Client: My target is an IS200/IS605 family transposase from Cyanobacteriota, possibly just one domain: MKYSLNKGRSCVYKISLHLVFVTKYRKCAITPEMLEVMEECMGSICEGMECQLEEFNGEADHVHLLVDLSPKVAPSVLVNSLKSVSSRKMRQQFGKHLSQFYWGKPQFWSKAYCAVSTGGAPMRVVKRYIQNQDTPLAPPNHRFGRGMRG

My starting antibody Fv is: VH: EVQLVESGGGVVQPGRSLRLSCAASGFTFGNARMHWVRQAPGKGLEWVAVISTYSVLTYYADSVKGRFTISRDNSKSTLYLQMNNLRAEDTAVYYCAREERNYGFGPTRLFRYLDYWGQGTLVTVSS VL: QSVLTQPPSVSAAPGQKVTISCSGSSSKLARRRMSWYQQLPGTAPKLLIYDNNKRPSGIPDRFSGSKSGTSATLGITGLQTGDEADYYCGTYDASTHSIVFGGGTKLTVL

Computed backbone of the complex, before any changes:
């Protein structure tokens, strides 16, 4: 396993965080157009917090992120920013579409999320899992075939 | 073989308009973000604008914002740049360039780069 | 906005090694990935290096890239007269949604 290390003021580090966000009620509300905006938005948030969004993939009801995390940033702080800002952006740009699923309420992401540190796992394995995720398609019954590839 | 061919350049007076086109072939045009980059004579590269695959994101350099409009027609595999109120400092060779999002077996990268460029079209703005 | 600084020119003899530097002052550059572009005289730019150190298909391994902190380096070994060109570093700025290029370095092969 090989990965590049970051150099801080007094340390050399690599902290990778795998995040999974699921839509509220697992609605299949995410379109390819929404994924474009979402990826850009989350990339900007990460960079503004001295982190880096390295990989992004999504389906109709969830997204996966691989983030190079600054040791100065608590994961929960990053997650809260990613969720709140992206939810607002989705409602601003795709509000008419989202009204079919949430009836205009300020809901998008489930409160729960999955966060896994990749420090003990090969980066190649985590990246391959993310890369093998499909873009949003038909209803959720397809997700059973994807989650166990590695 | 990926090909990008720009057209529509020419000599125009300040304040006038031009529309550049970039014809794409050899790849699925709708899968790529597309950019315009310009190069004034004897100078370096200056990024101008980008448009996403579904046209839901467009961004412009401050030097052209409000005057230039990037657009695309995926059914014709063509990228456009509408340039209004041209100024002398807009004189440059204009390149269209492809931003590929690693769709093969490699990792999906969010580190944007321009993997293919056209040969450019010259725009000269002079009185 | 970040500025990427490159030396205006470098030179070396055929068969030699040369390096071209690219640096910026923004701390955000430490996490960004650098790309390099070659522009032969009278032609369009061509991607030479992406993701700091990776070569597209068709780029010989005598071209290499590295990055440490906010500074990146393009290395060229076994210089050939056909390598005489302008070289630009570039990076994506997610806050402005733009590509930032260095000022370019003219390589002369003597």
């Amino acid at each position: 396993m090989k990965y590049s290390l970051n150099k801080g003021r007094s340390c050399v580090y690599k902290i990778s965080l795998h995040l999974v966000f699921v839509t509220k009620y697992r609605k299949c509300a995410i379109t390819p157009e929404m994924l474009e905006v979402m990826e850009e938005c989350m990339g900007s948030i990460c960079e503004g917090m001295e982190c880096q969004l390295e990989e992004f993939n999504g389906e109709a009801d969830h997204v996966h992120l691989l983030v190079d995390l600054s040791p100065k940033v608590a994961p929960s702080v990053l997650v809260n920013s990613l969720k709140s800002v992206s939810s607002r952006k989705m409602r601003q740009q795709f509000g008419k579409h989202l009204s079919q699923f949430y009836w205009g309420k300020p809901q998008f992401w489930s409160k729960a999320y999955c966060a896994v540190s990749t420090g003990g796992a090969p980066m190649r394995v985590v990246k391959r899992y993310i890369q093998n995720q499909d873009t949003p398609l038909a209803p959720p019954n397809h997700r059973f075939g994807r989650g166990m590839r590695g | 073989e990926v090909q990008l061919v720009e057209s529509g350049g020419g000599v125009v007076q300040p304040g006038r308009s031009l529309r550049l086109s970039c014809a794409a072939s050899g790849f699925t045009f709708g899968n790529a973000r597309m950019h315009w980059v310009r190069q004034a004579p004897g100078k370096g590269l200056e990024w101008v604008a980008v448009i996403s695959t579904y046209s839901v994101l467009t961004y412009y350099a401050d030097s052209v914002k409000g005057r230039f409009t990037i657009s695309r027609d995926n059914s014709k595999s063509t990228l456009y740049l509408q340039m209004n109120n041209l100024r002398a400092e807009d004189t440059a060779v204009y390149y269209c360039a492809r931003e590929e999002r690693n769709y093969g077996f490699g990792p999906t990268r969010l580190f944007r780069y321009l993997d293919y460029w056209g040969q450019g079209t010259l725009v000269t703005v002079s009185s | 906005q970040s500025v990427l600084t490159q030396p205006p020119s470098v030179s070396a003899a055929p068969g030699q090694k040369v390096t071209i530097s690219c640096s910026g002052s923004s701390s955000k550059l430490a996490r960004r990935r650098m790309s390099w572009y070659q522009q032969l005289p009278g032609t369009a730019p061509k991607l030479l290096i992406y993701d700091n150190n990776k070569r597209p298909s068709g780029i010989p391994d005598r071209f290499s890239g590295s990055k440490s902190g906010t500074s990146a380096t393009l290395g060229i070994t076994g210089l050939q007269t056909g390598d005489e060109a302008d070289y630009y570093c570039g990076t994506y700025d997610a806050s402005t949604h733009s590509i930032v290029f260095g000022g370019g370095t003219k390589l002369t092969v003597l």

How does it sit?

Consultant: Structures and binding changes here are all computed, not measured. Numbering runs sequentially along each chain, and antibody residues are called heavy or light. The Fv covers an acidic helix and neighbouring strand. CDR-H2 lies against target E33, E36 and V37, CDR-H3 reaches target E39 and the strand around E54, and CDR-L1 arginines pair with target E47, E54 and D68.

Client: Is heavy Y54L enhancing, neutral or detrimental?

Consultant: Enhancing, by prediction, so it becomes the incumbent, the best design so far. In CDR-H2, leucine keeps tyrosine's packing against target P32, E33 and E36 and its backbone hydrogen bond to E36. The ring seems dispensable, though the contacts don't explain the gain.

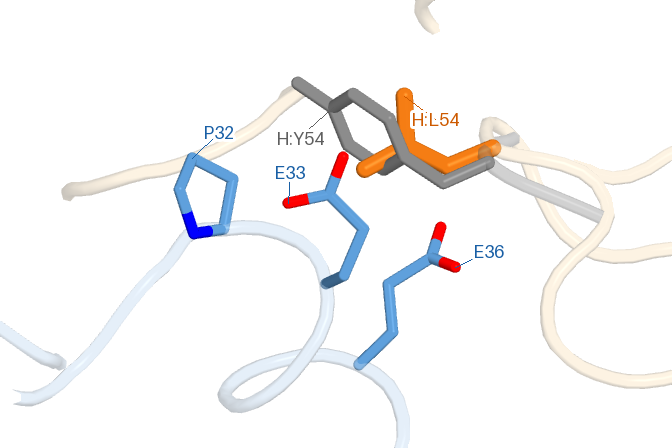
Heavy Y54L beside target P32, E33 and E36, with the old side chain gray, the new orange and the target blue. Each close-up shows one of several predicted models, with close polar atoms joined by dashes; the discussion ignores those that don't recur across predictions.

Client: Summarise what heavy T53S does to binding.

Consultant: Predicted binding is unaltered, and the incumbent stays. This CDR-H2 position keeps its backbone hydrogen bond to target E36 but loses the side-chain one, apparently at little cost.

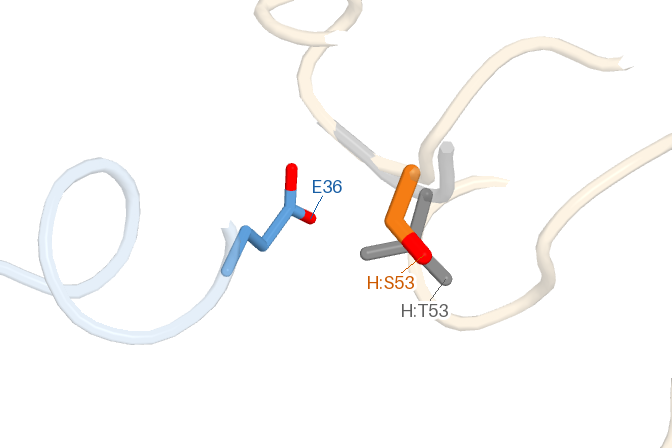
Heavy T53S with target E36.

Client: Does heavy L54F/V56D weaken or strengthen binding?

Consultant: It weakens predicted binding greatly. Both CDR-H2 residues rested against target E33, and this design finds no reliable placement. Aspartate may be repelled by the acidic helix, but I can't separate that from phenylalanine's effect.

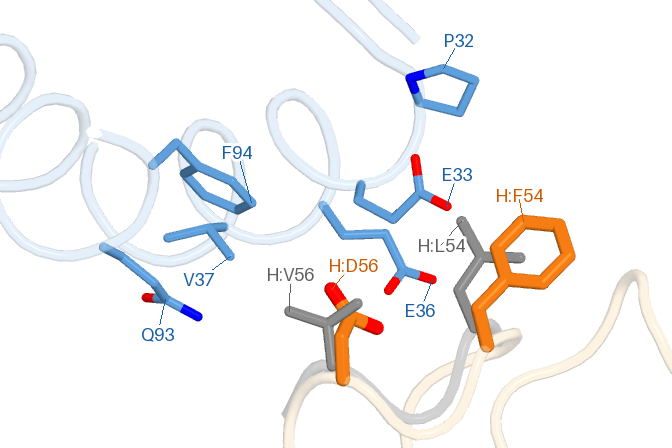
Heavy L54F/V56D laid onto the earlier pose, near target P32, E33, E36 and V37.

Client: I'm worried light R31S might wreck binding. Should I be?

Consultant: Yes, binding is predicted to worsen. This CDR-L1 arginine forms a salt bridge with target D68, hydrogen-bonds to the E50 backbone and lies along C51, Q52 and S70. Serine only grazes the surface, presumably lacking the reach and charge.

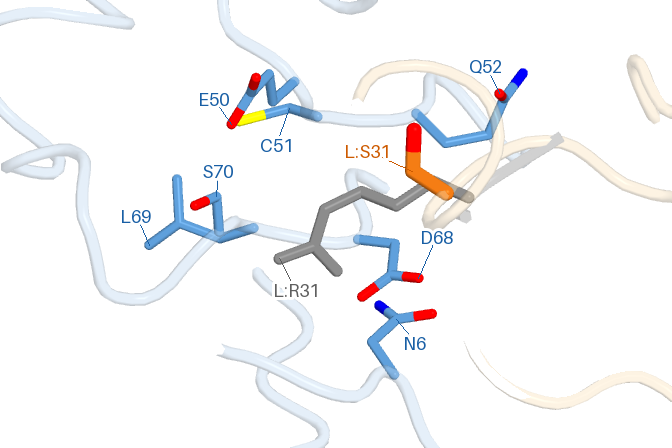
Light R31S with target E50, C51, Q52, D68 and S70.

Client: How would you classify heavy L57V?

Consultant: As enhancing in the model, making it the new incumbent. Leucine in this CDR-H2 position touches target V37 and E40; valine keeps both and adds E36. The shorter, branched side chain may fit the helix more snugly.

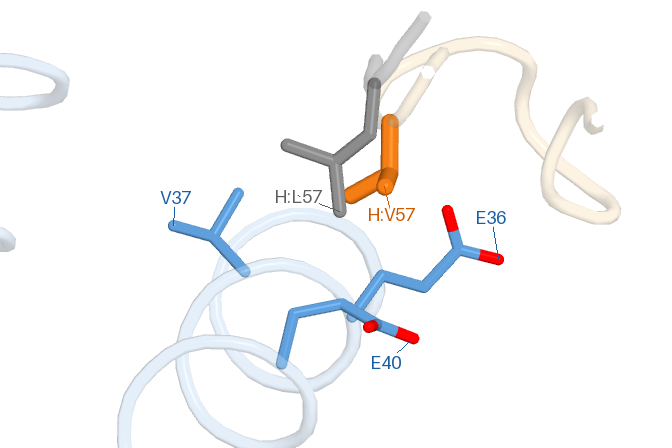
Heavy L57V with target E36, V37 and E40.

Client: What is the consequence of heavy V57L/light H97K?

Consultant: Reduced binding is predicted. Leucine gives up the contact with target E36. In CDR-L3, lysine trades histidine's hydrogen bond to target E40 for a salt bridge and hydrogen-bonds to target S44. Leucine already ranked below valine, so lysine needn't be at fault, but it doesn't rescue the design.

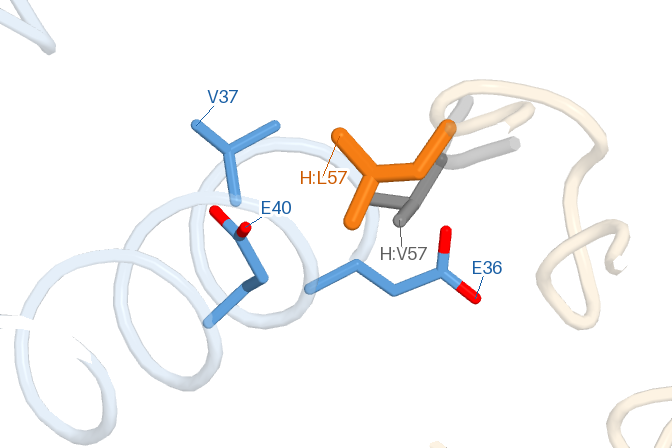
Heavy V57L with target E36, V37 and E40.

Client: Is binding weaker or stronger with heavy R33E?

Consultant: Weaker, the model says. In the incumbent, this CDR-H1 arginine pairs with target E39. Glutamate loses that salt bridge and sits near target E40, where repulsion is likely. Heavy Y59 also loses contact with target E40.

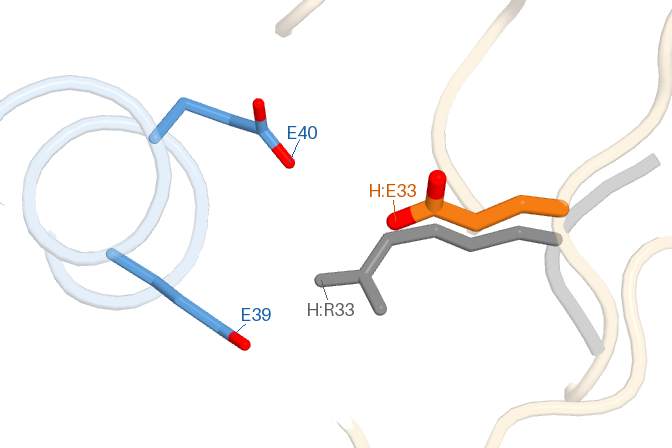
Heavy R33E with target E39 and E40.

Client: Should I worry about heavy F105S?

Consultant: No, it's predicted to leave binding alone, so the incumbent stays. Neither residue makes lasting target contact from this part of CDR-H3, which probably explains why the ring isn't missed.

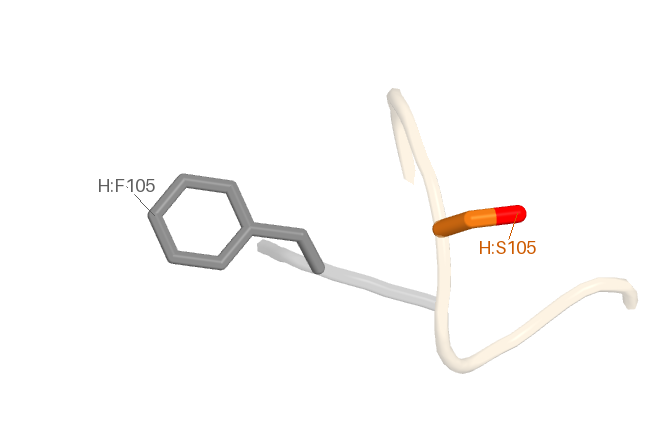
Heavy F105S, with the old binder laid onto the new pose and no target residue close enough to draw.

Client: Is heavy S52K enhancing, neutral or detrimental?

Consultant: Strongly detrimental, by prediction. The CDR-H2 serine hydrogen-bonds to target E36. Lysine replaces that with packing and salt bridges to target E39 and E40, while heavy V57 loses its contact with target E40. Despite the complementary charge, a long side chain may crowd this spot.

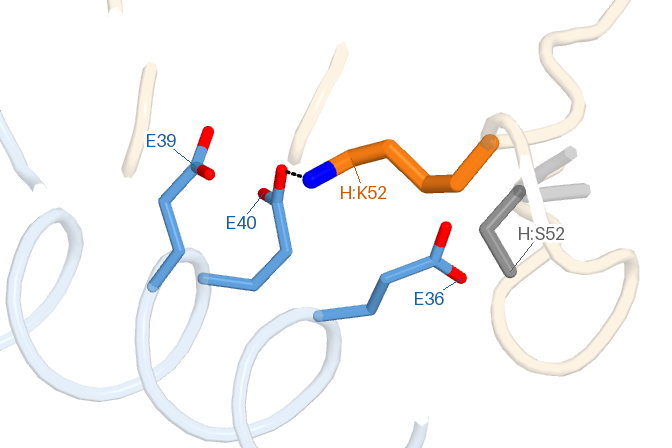
Heavy S52K with target E36, E39 and E40.

Client: Summarise the effect of heavy P107F/L110F.

Consultant: Enhanced predicted binding, and a new incumbent. In CDR-H3, heavy F107 keeps proline's contact with target E55 but loses H64 and M123. Heavy F110 exchanges target E55 and F56 for G43, retaining E39, L53, E54 and the backbone hydrogen bond to E54. A ring may fill the space between helix and strand better, but neither substitution is tested alone.

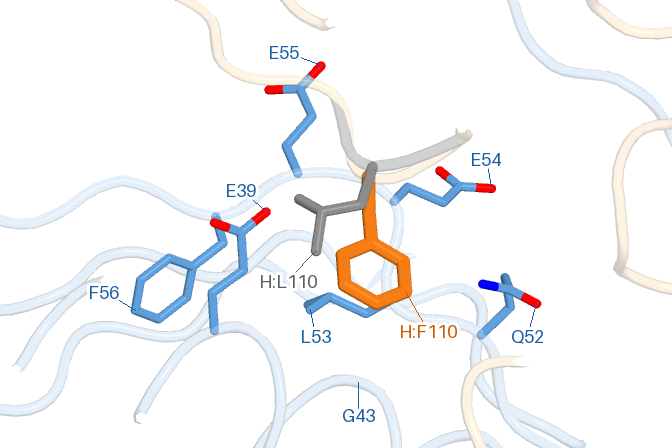
Heavy L110F among target E39, G43, L53, E54, E55 and F56.

Client: Does heavy S55R weaken or strengthen binding?

Consultant: Neither; predicted binding is steady, although the pose shifts. Both residues only brush target E36 from CDR-H2, so the added charge seems to find no partner. The incumbent stays.

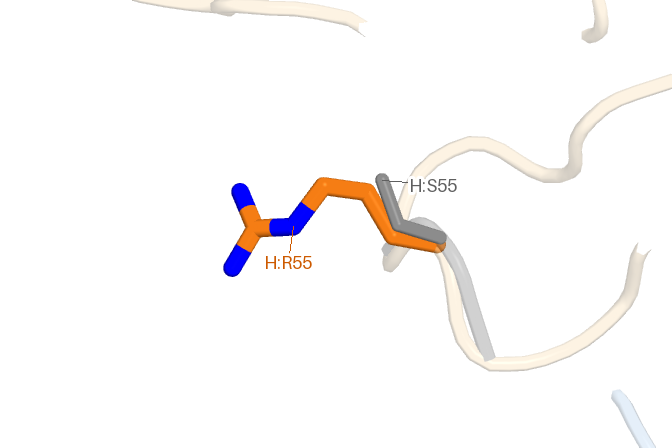
Heavy S55R, with the old binder laid onto the new pose and no target residue close enough to draw.

Client: Could heavy T108I/light R31L wreck binding?

Consultant: Binding is predicted to worsen. In CDR-H3, isoleucine keeps the backbone pairing with target F56 and touches M148, but loses threonine's hydrogen bonds to N57. Leucine still contacts target C51 and Q52, without arginine's bonds to Y13, E50 and D68. That echoes light R31S, though either substitution could contribute.

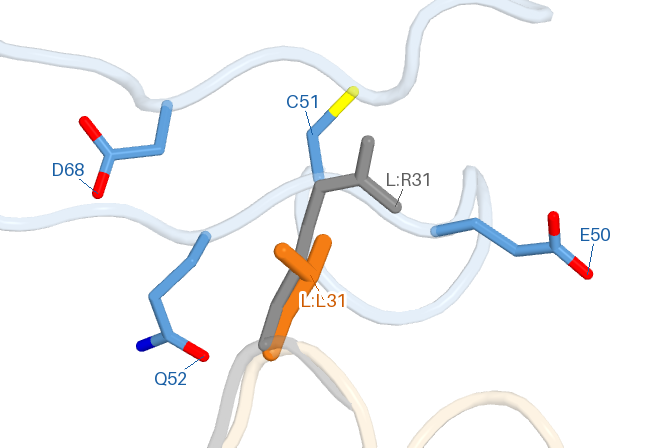
Light R31L near target E50, C51, Q52 and D68, with the old binder laid onto the new pose.

Client: How would you classify heavy V56R/T108I?

Consultant: Strongly detrimental in the model. Arginine keeps valine's contact with target E33, adding F94 and a backbone hydrogen bond to E36. Isoleucine again loses target N57, and light S27 loses its hydrogen bond to target E50. The new contacts apparently don't compensate, but I can't divide the blame.

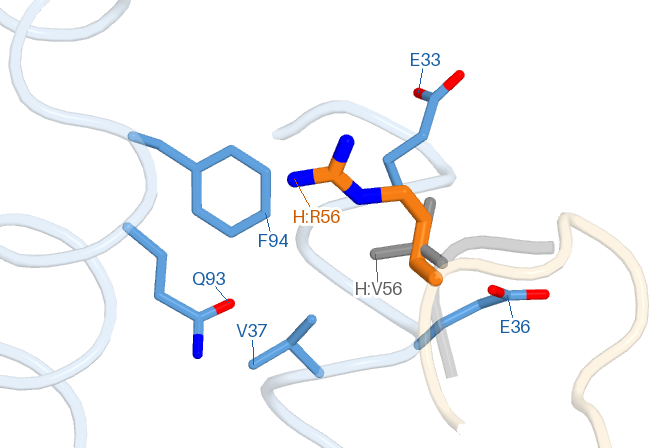
Heavy V56R with target E33, E36, V37, Q93 and F94.

Client: What does heavy F111E do to binding?

Consultant: It greatly reduces predicted binding. The CDR-H3 ring lies against target Q52 and E54, whereas glutamate holds no lasting contact. Lost packing and repulsion from the acidic strand probably both matter.

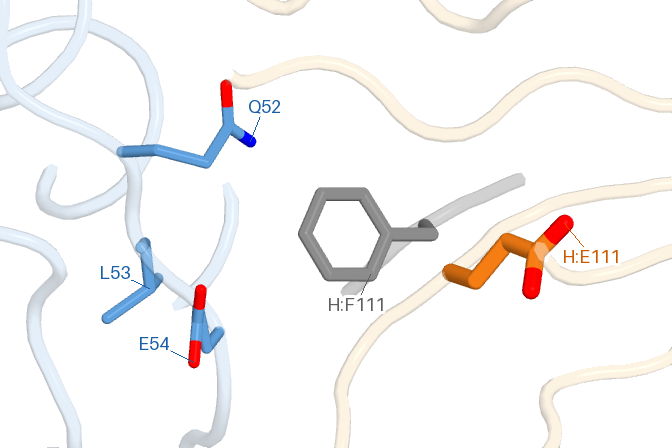
Heavy F111E with target Q52, L53 and E54.

Client: Is binding weaker or stronger with light K28R?

Consultant: Neither, by prediction, so the incumbent stays. The CDR-L1 lysine skims target E47 and G48, and arginine hydrogen-bonds to their backbones. Light S27 loses its bond to target E50, perhaps cancelling the benefit.

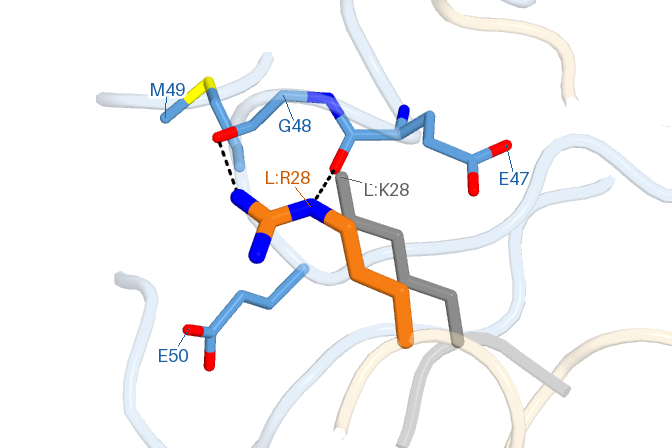
Light K28R with target E47, G48, M49 and E50.

Client: I'm worried about light R32Y. Should I be?

Consultant: Yes, binding is predicted to worsen sharply. In CDR-L1, the salt bridge to target E47 becomes a hydrogen bond and packing. Other salt bridges appear, but CDR-H3 loses contacts with target G43, Q52 and F56, suggesting a disturbance across the interface.

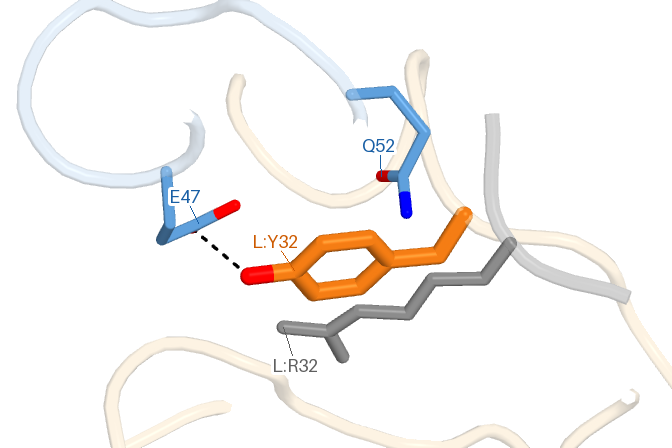
Light R32Y with target E47 and Q52.

Client: Which design is best overall?

Consultant: The one carrying heavy Y54L/L57V/P107F/L110F. Its modelled interface is confident, and it ranks far above the start: VH: EVQLVESGGGVVQPGRSLRLSCAASGFTFGNARMHWVRQAPGKGLEWVAVISTLSVVTYYADSVKGRFTISRDNSKSTLYLQMNNLRAEDTAVYYCAREERNYGFGFTRFFRYLDYWGQGTLVTVSS VL: QSVLTQPPSVSAAPGQKVTISCSGSSSKLARRRMSWYQQLPGTAPKLLIYDNNKRPSGIPDRFSGSKSGTSATLGITGLQTGDEADYYCGTYDASTHSIVFGGGTKLTVL

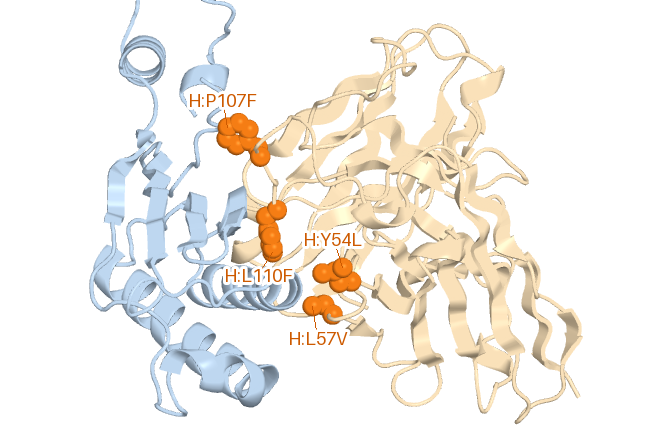
The final complex, target pale blue and binder pale orange, with side chains changed from the start as orange spheres.

Client: So what does this target want?

Consultant: The predictions favor well-placed positive charge around a close, hydrophobic fit. Keep arginine at heavy 33 for target E39 or E40, at light 31 for target D68 and at light 32 for target E47. Heavy R101 and R112 also pair with the acidic helix, though they are untested.

Against that helix, they favor small, polar heavy S52 and aliphatic heavy L54 and V57. Along the strand, they favor heavy F111, and heavy F107 and F110 as a pair. Heavy V56 and T108 seem worth keeping, though both change only alongside other substitutions.

Avoid acidic side chains facing this surface, and don't add positive charge indiscriminately: it brings no predicted gain at heavy 55 and a large loss at heavy 52.